# Side-chain replacements in a minibinder against chemosensory protein A 75a

The target was chemosensory protein A 75a from Schizophora, a group of flies. Its binding site consisted mostly of two loop segments and part of a helix, with a mixture of hydrophobic, polar and charged side chains.

Target sequence: MKWLVIIVLLQLLEKIKCEQSYEVTNERLEPFEGDSQTLVLFDGLKTIGRERALNGSFKFLGEMNNDDFKVSVELYSSPNGDGEFKRMVMDVPQTSICECFKKFYVQFVQPSLKTGETTNFPVVDDDFCPVPEGEFYVKNVILNTQDWPSQVPRGIVKAIITFFSGGKNVGGLIVEVKIEDRQS

The starting minibinder, 89 residues long: MKVKINIEIETEDKEIEKKYYELIKEFLKIVKDVFKDDKGVEFEVDIKVIKKSNNVWAYIEVDGGDIHVFPITDDEEWNRHMVERVKNQ

Here is the predicted structure of the unmutated complex.
Amino acid sequence: MKWLVIIVLLQLLEKIKCEQSYEVTNERLEPFEGDSQTLVLFDGLKTIGRERALNGSFKFLGEMNNDDFKVSVELYSSPNGDGEFKRMVMDVPQTSICECFKKFYVQFVQPSLKTGETTNFPVVDDDFCPVPEGEFYVKNVILNTQDWPSQVPRGIVKAIITFFSGGKNVGGLIVEVKIEDRQS
Amino acid sequence: MKVKINIEIETEDKEIEKKYYELIKEFLKIVKDVFKDDKGVEFEVDIKVIKKSNNVWAYIEVDGGDIHVFPITDDEEWNRHMVERVKNQ
Repeated sequence: MKWLVIIVLLQLLEKIKCEQSYEVTNERLEPFEGDSQTLVLFDGLKTIGRERALNGSFKFLGEMNNDDFKVSVELYSSPNGDGEFKRMVMDVPQTSICECFKKFYVQFVQPSLKTGETTNFPVVDDDFCPVPEGEFYVKNVILNTQDWPSQVPRGIVKAIITFFSGGKNVGGLIVEVKIEDRQS
Repeated sequence: MKVKINIEIETEDKEIEKKYYELIKEFLKIVKDVFKDDKGVEFEVDIKVIKKSNNVWAYIEVDGGDIHVFPITDDEEWNRHMVERVKNQ
């Protein structure tokens, strides 16, 4: 009994120390189609409940190899949340898709999408490539920001995630999150 | 011109921490090179270590402007691109 209480208390202390000074809430999701064809579908993703958890599914209509497919991410900040956005310095220029997954998805997204728990999207490791075709569920996901920077702009941050095949836009997702100081 | 650079090393591993200091040295050479043609540039650099998952973050502010955050990586061309974008804001 005494050892279990000590273990629980240590776990609580570690959890408190690891929390970011800010909270992130999913504000808006806007999928978009490609210019001539769409190969990535995000229209099955939505927010649910009071916590605005991500829920639903996304689809990749074909296997995506590193030679033909690229991804870009543009980031914008609206400190007042008033629709006035300024382009952030940080971005992901058009990058081969498997590199983008290994570098940025692993860092910013994979902590929230746990394979076998909240998604059936595979674990991205050093051998990850190509990106698989399929439909991937997203189950009641609250963003895990433990691996995000300790200081980020407050307000609304907009990410425009665009997929390319042979240099042509084949669809993507606009994500808006609200970032605010933790009150609790 | 005053360039204020705050760097956060995130790691619990002393060997990784040493690698991050070497990475920061190379990053700061890139910063100096990007600003080499500007006269009277003052650099203020602060480095702190936090026990978290392995990462290194740069927070750069020029002349009291916005603070720009991005990771410092082993890709020198990417690091240079980020610093150039900070300068050209």

Strand 3 of the binder lay against the target loop from Q146 to Q151 and reached target Q107 and F108 in the helix. Binder strand 4 and helix 2 met the other target loop, from K86 to P93.

Nothing was assayed, and all structures and effects on binding were model predictions. Each mutant was made from the working design, meaning the best sequence up to that point, and compared with it.

## R85M

R85M, in binder helix 2, was computed to be unfavorable. The arginine had formed a salt bridge with target D91 and hydrogen bonds to the backbone of target M88 and V89. Methionine kept only the packing against V89. Those polar interactions apparently outweighed the cost of placing a positive charge near target R87.

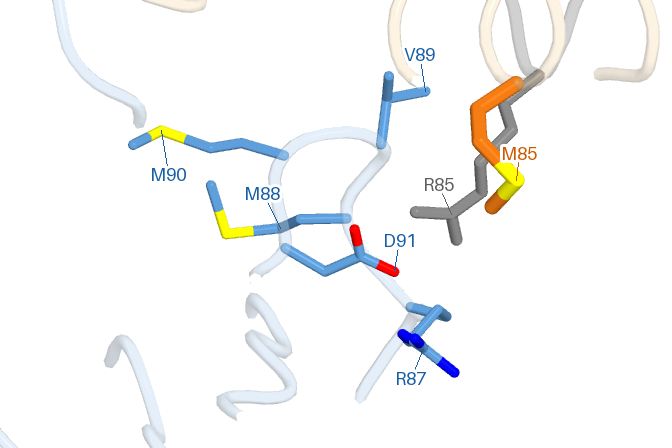
R85M beside target R87 to D91, with the old side chain in gray, the new one in orange and target residues in blue. The close-ups each come from a single predicted structure, whose polar contacts are dashed; the text counts only contacts that most of the models share.

## V86I

With V86I, one position further along the helix, predicted affinity was essentially unchanged. Both branched side chains rested on target V89, and the extra methyl group found no new partner. Binder R85 gained some packing against target D91, to no evident benefit, and valine stayed.

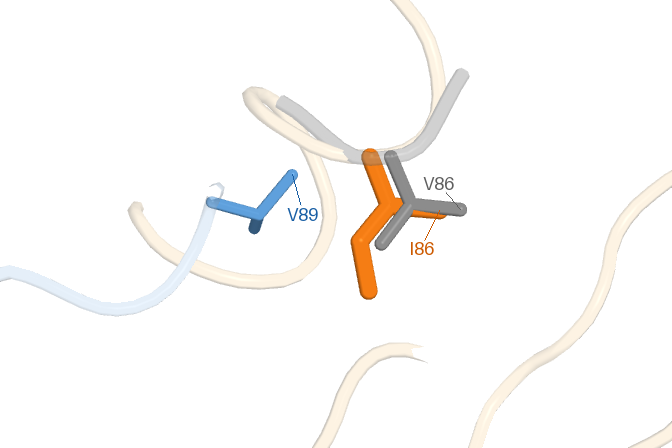
V86I next to target V89.

## E8L+D46N+N55F+Y59F

Predicted affinity decreased sharply for E8L+D46N+N55F+Y59F, which could not be placed reliably on the target. Binder E8 and Y59 had hydrogen-bonded to target S150, and binder N55 to target Q107, while binder D46 had no lasting contact. Stripping three polar groups from the sheet plausibly did the damage, although their shares could not be separated.

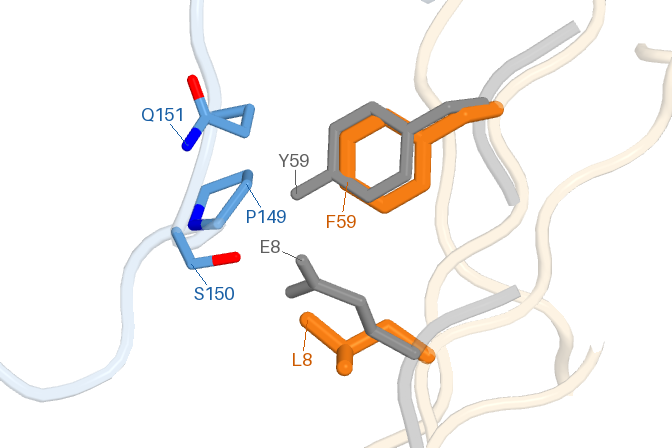
Y59F and E8L with target P149, S150 and Q151.

## K52V+S53H

The loop mutant K52V+S53H was expected to be a much weaker binder. Binder K52 had donated a hydrogen bond to the backbone of target Q146, and binder S53 one to target D147. The mutant had no dependable binding geometry. Valine cannot make lysine's bond, and histidine may have been too bulky for serine's place.

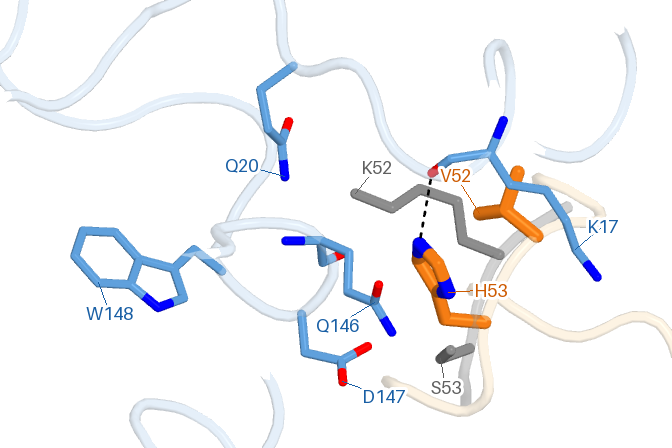
K52V and S53H near target Q20, Q146 and D147.

## H81R

Predicted affinity increased with H81R, in helix 2, and this mutant became the working design. Histidine had only grazed target D91, and arginine merely brushed target P93. Elsewhere, binder Y59 and W78 gained packing against target P149 and D91, respectively, while binder R85 lost its bond to the target M88 backbone. These small shifts did not clearly explain the gain.

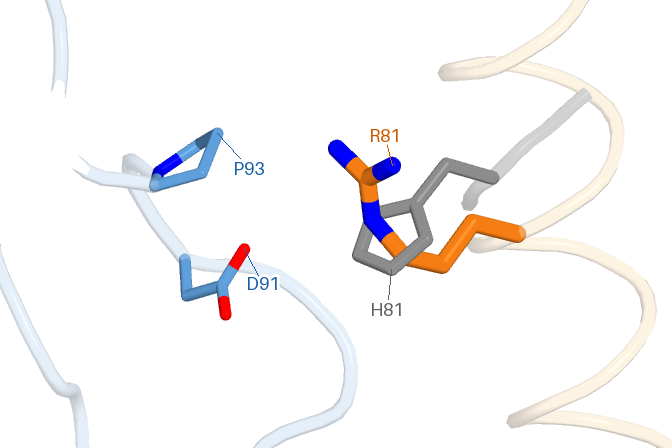
H81R with target D91 and P93.

## N55Q+W57I+Y59T+R81Y

N55Q+W57I+Y59T+R81Y was computed to be strongly unfavorable, and no convincing complex emerged. On strand 3, binder W57 had covered target Q107, F108 and P149, and binder Y59 had engaged target P149 to Q151. Isoleucine and threonine probably could not fill the space left by two aromatic side chains, though the other replacements may have contributed.

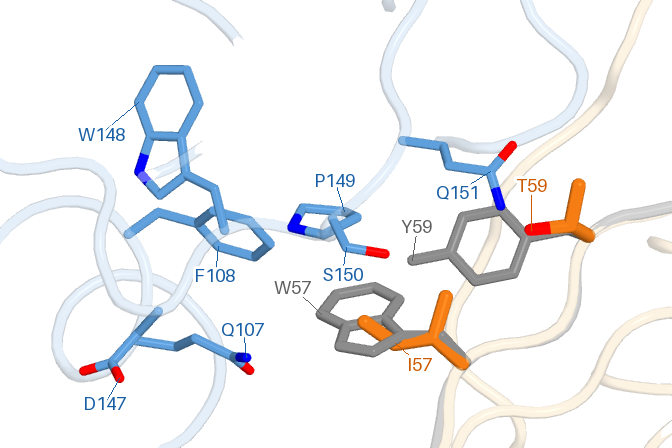
W57I and Y59T laid onto the earlier design's pose, near target F108 and D147 to Q151.

## W57F+R81Y

W57F+R81Y was expected to be a stronger binder, and both replacements were carried forward. The smaller ring of binder F57 sat against target W148 and P149. Binder Y81 hydrogen-bonded to target D91 and lay against D91 and P93, where arginine had made little contact.

Binder P71 also reached target F108, and binder N55 bonded to target D147, while binder K52 and S53 lost their hydrogen bonds. This mutant alone could not show which replacement helped.

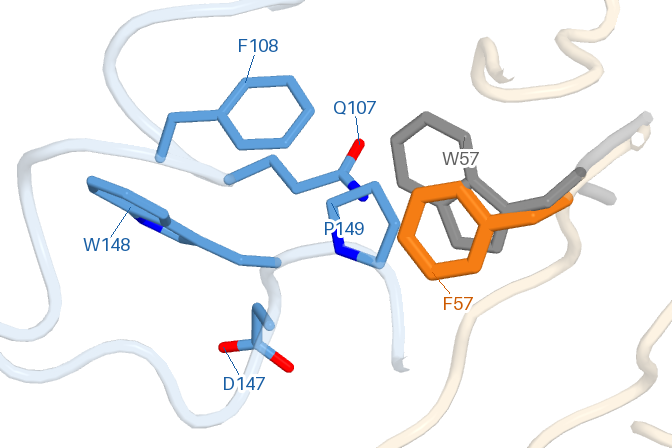
W57F among target Q107, F108, W148 and P149.

## D38S+K51P

Predicted affinity decreased steeply with D38S+K51P. Neither loop position had a persistent target contact before or after, and binder R85 merely exchanged packing against target D91 for a salt bridge. The contacts did not account for so large a loss, which suggested an effect on the binder's own conformation.

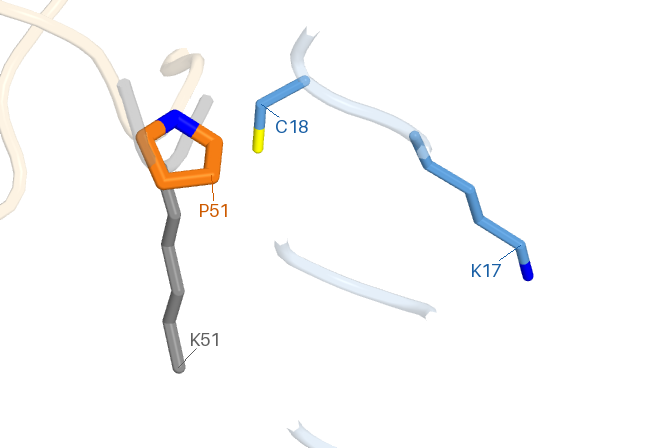
K51P with target K17 and C18.

## K51P+W78Y

The pair K51P+W78Y was computed to be highly unfavorable, leaving the binder without a well-defined position. Binder W78, in helix 2, had rested on target M90 and F104, so a smaller ring might have cost packing. However, this mutant shared K51P with the previous one, and the tyrosine could not be judged separately.

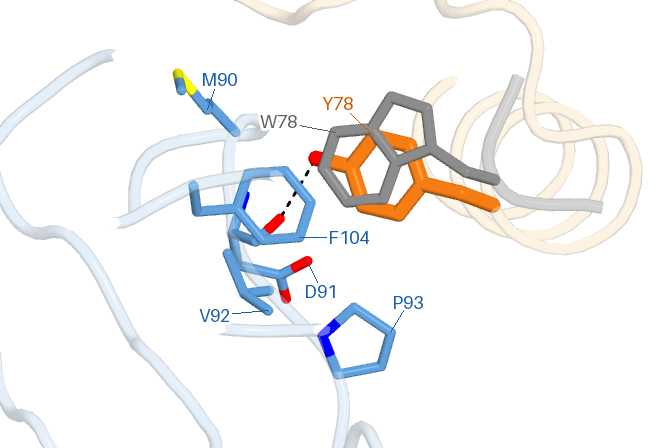
W78Y beside target M90, D91, P93 and F104.

## E8N+M82R

E8N+M82R was expected to bind far more weakly and gave no trustworthy complex. Binder M82 had nestled against target V89 and M90, a hydrophobic patch likely to accommodate arginine's charge poorly. Shortening binder E8 may also have broken its hydrogen bond to target S150.

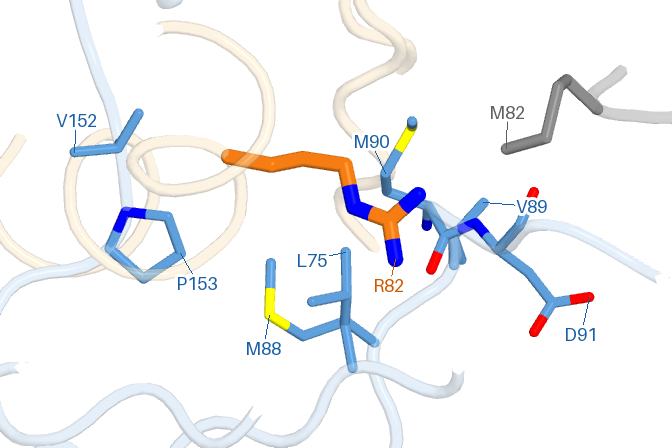
M82R superimposed on the earlier design's pose, near target M88 to D91.

## S53M+N55R+F70L+D75L

For S53M+N55R+F70L+D75L, predicted affinity decreased greatly, and the binder's placement became uncertain. Binder N55 had bonded to target Q107 and D147, and binder D75 had paired with target K103, whereas binder S53 and F70 made only light contacts. Leucine cannot form that salt bridge, and arginine probably overshot asparagine's partners, but neither effect was isolated.

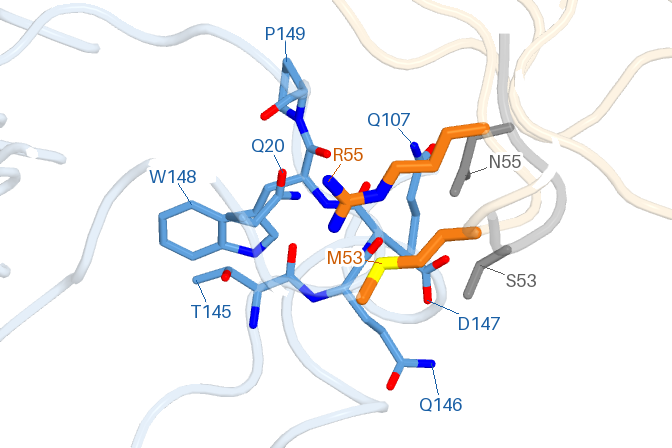
N55R and S53M laid onto the earlier design's pose, with target Q107, Q146 and D147.

## K51P

On its own, K51P was computed to be strongly unfavorable, with no reliable binding mode. It was therefore sufficient to explain the losses in both earlier mutants that contained it. Binder K51 had no stable target contact, but proline restricts the backbone and removes an amide hydrogen, so it may have distorted the loop leading into strand 3.

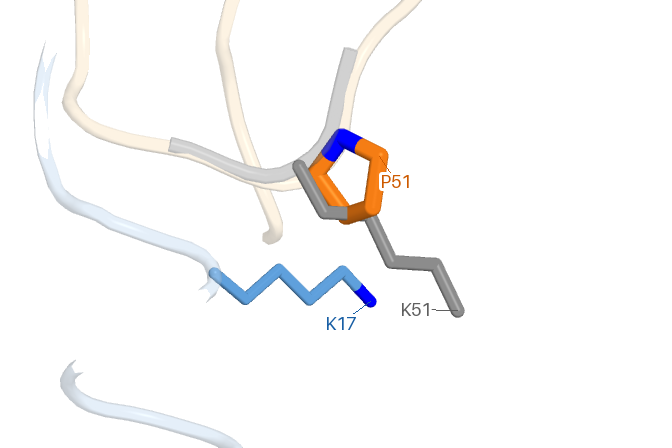
K51P superimposed on the earlier design's pose, near target K17.

## F57W

Predicted affinity decreased with the reversion F57W. Tryptophan touched more of the target, adding Q107 and F108, and the hydrogen bonds from binder K52 and S53 returned. However, binder N55 lost its bond to target D147, and binder P71 and M82 lost packing against target F108 and M90, respectively. Phenylalanine was thus preferred in this background, perhaps because it let the rest of the interface settle closer.

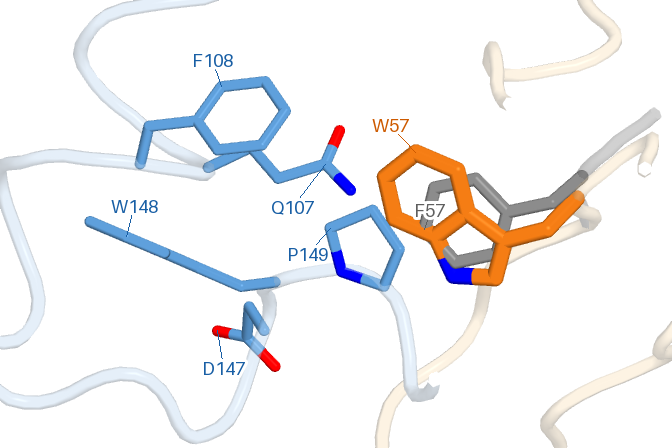
F57W among target Q107, F108, W148 and P149.

## K51D+Y81W

K51D+Y81W was expected to be a much weaker binder, and its position on the target was unresolved. Tryptophan removed the hydroxyl of binder Y81 and added bulk beside target D91 and P93. Aspartate reversed the charge at binder position 51, where proline had already been costly. Either replacement could have been responsible.

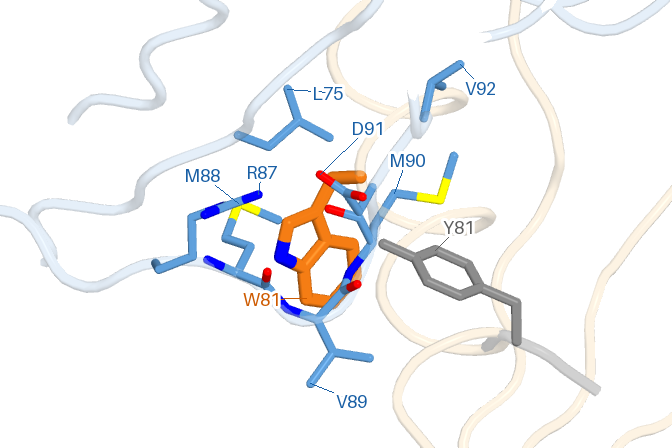
Y81W laid onto the earlier design's pose, beside target R87 to V92.

## D38S+E76L+W78Y+Y81H

D38S+E76L+W78Y+Y81H was computed to be favorable and became the working design. Binder Y78 gave up tryptophan's contact with target M90 but kept F104, added P93 and hydrogen-bonded to the backbone of D91. Binder H81 preserved the bond to target D91 and the packing that tyrosine had provided.

Binder R85 regained its salt bridge with target D91, binder S53 bonded to target D147, and binder F70 settled against target M90. Binder S38 and L76 made no consistent contact. A better fit around target D91 was a plausible explanation, though the credit belonged to the four replacements together.

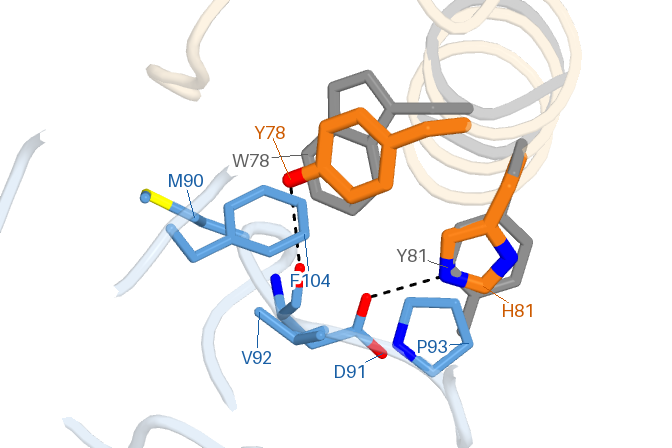
W78Y and Y81H with target M90 to P93 and F104.

## E8L+Y59W+H81I+V86F

Predicted affinity decreased sharply with E8L+Y59W+H81I+V86F. Binder L8 and W59 lacked their predecessors' hydrogen bonds to target S150, binder I81 lost target D91 and P93, and binder F86 only skimmed target V89. The binder shifted, drawing its F57 away from target F108 and W148. New contacts, including a bond from binder E10 to target S150, evidently did not compensate.

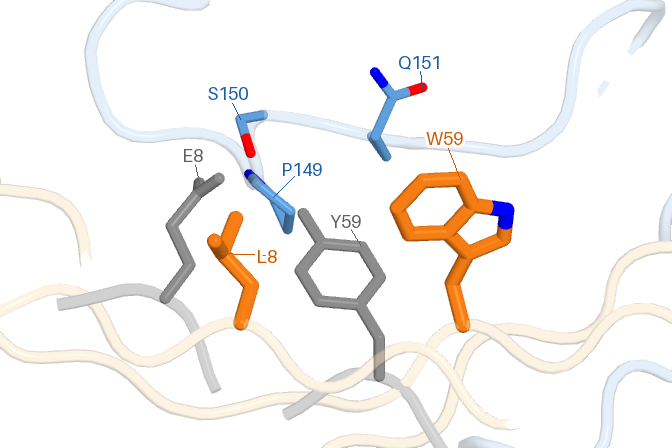
Y59W and E8L beside target P149, S150 and Q151.

## H81R alongside F57 and Y78

In this background, H81R was computed to be unfavorable. Binder H81 had been bonded to target D91 and packed against D91 and P93, whereas arginine again only brushed P93. The same replacement had helped when histidine made almost no contact, so its value seemed to depend on how well the surrounding residues positioned the histidine.

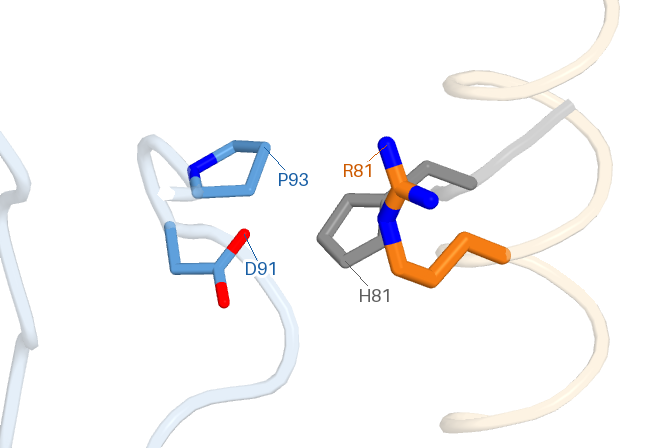
H81R next to target D91 and P93.

## D66N+V69M

D66N+V69M was computed to be roughly neutral and was not kept. Asparagine gave up the salt bridge from binder D66 to target K86, while the longer binder M69, on strand 4, reached target P153 as well as P149. The loss and gain may have cancelled, or both may have mattered little.

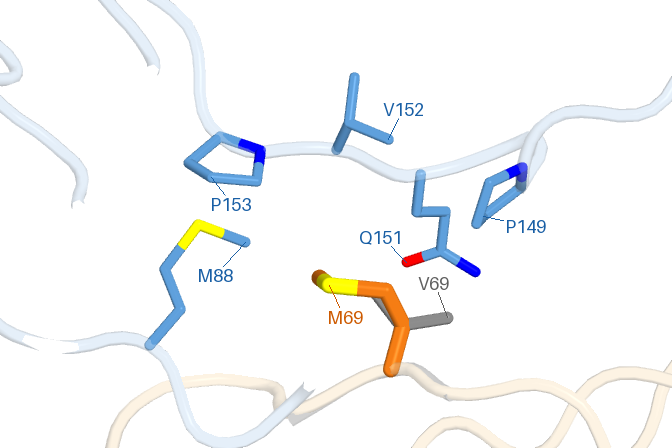
V69M near target M88, P149 and P153.

## The final design

The best design overall was the D38S+E76L+W78Y+Y81H mutant, whose predicted affinity was far above that of the start and whose interface was modelled with confidence. Because binder position 81 had returned to histidine, the net change was D38S+W57F+E76L+W78Y.

Final sequence: MKVKINIEIETEDKEIEKKYYELIKEFLKIVKDVFKDSKGVEFEVDIKVIKKSNNVFAYIEVDGGDIHVFPITDDLEYNRHMVERVKNQ

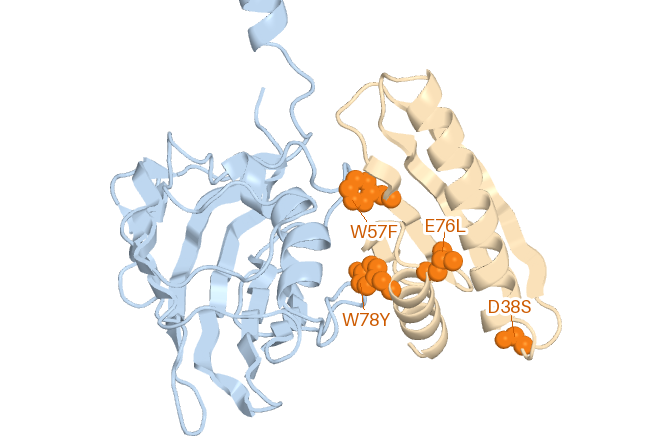
The whole final complex, with the target in pale blue, the binder in pale orange and side chains that differ from the start as orange spheres.

## What this target wanted from a binder

Along target V89 to P93, the predictions favored a helix that combined packing with polar bonds. Binder Y78, H81 and R85 surrounded target D91, while hydrophobic binder F70, P71 and M82 covered target M90. Single replacements supported arginine at 85 and, once it was engaged with D91, histidine at 81.

Along target D147 to Q151, they favored a strand with phenylalanine rather than tryptophan at binder position 57, flanked by hydrogen-bonding N55 and Y59. Binder E8, K52, S53 and D75 added further polar contacts. Apart from position 57, the evidence here came from combined replacements and was less certain.

The predictions argued against proline at binder position 51, even though it lay outside the contact surface. More tentatively, they disfavored a charge at binder position 82, small nonaromatic side chains at 57 and 59, and hydrophobic replacements for the residues that bonded to target D91, Q107 and S150.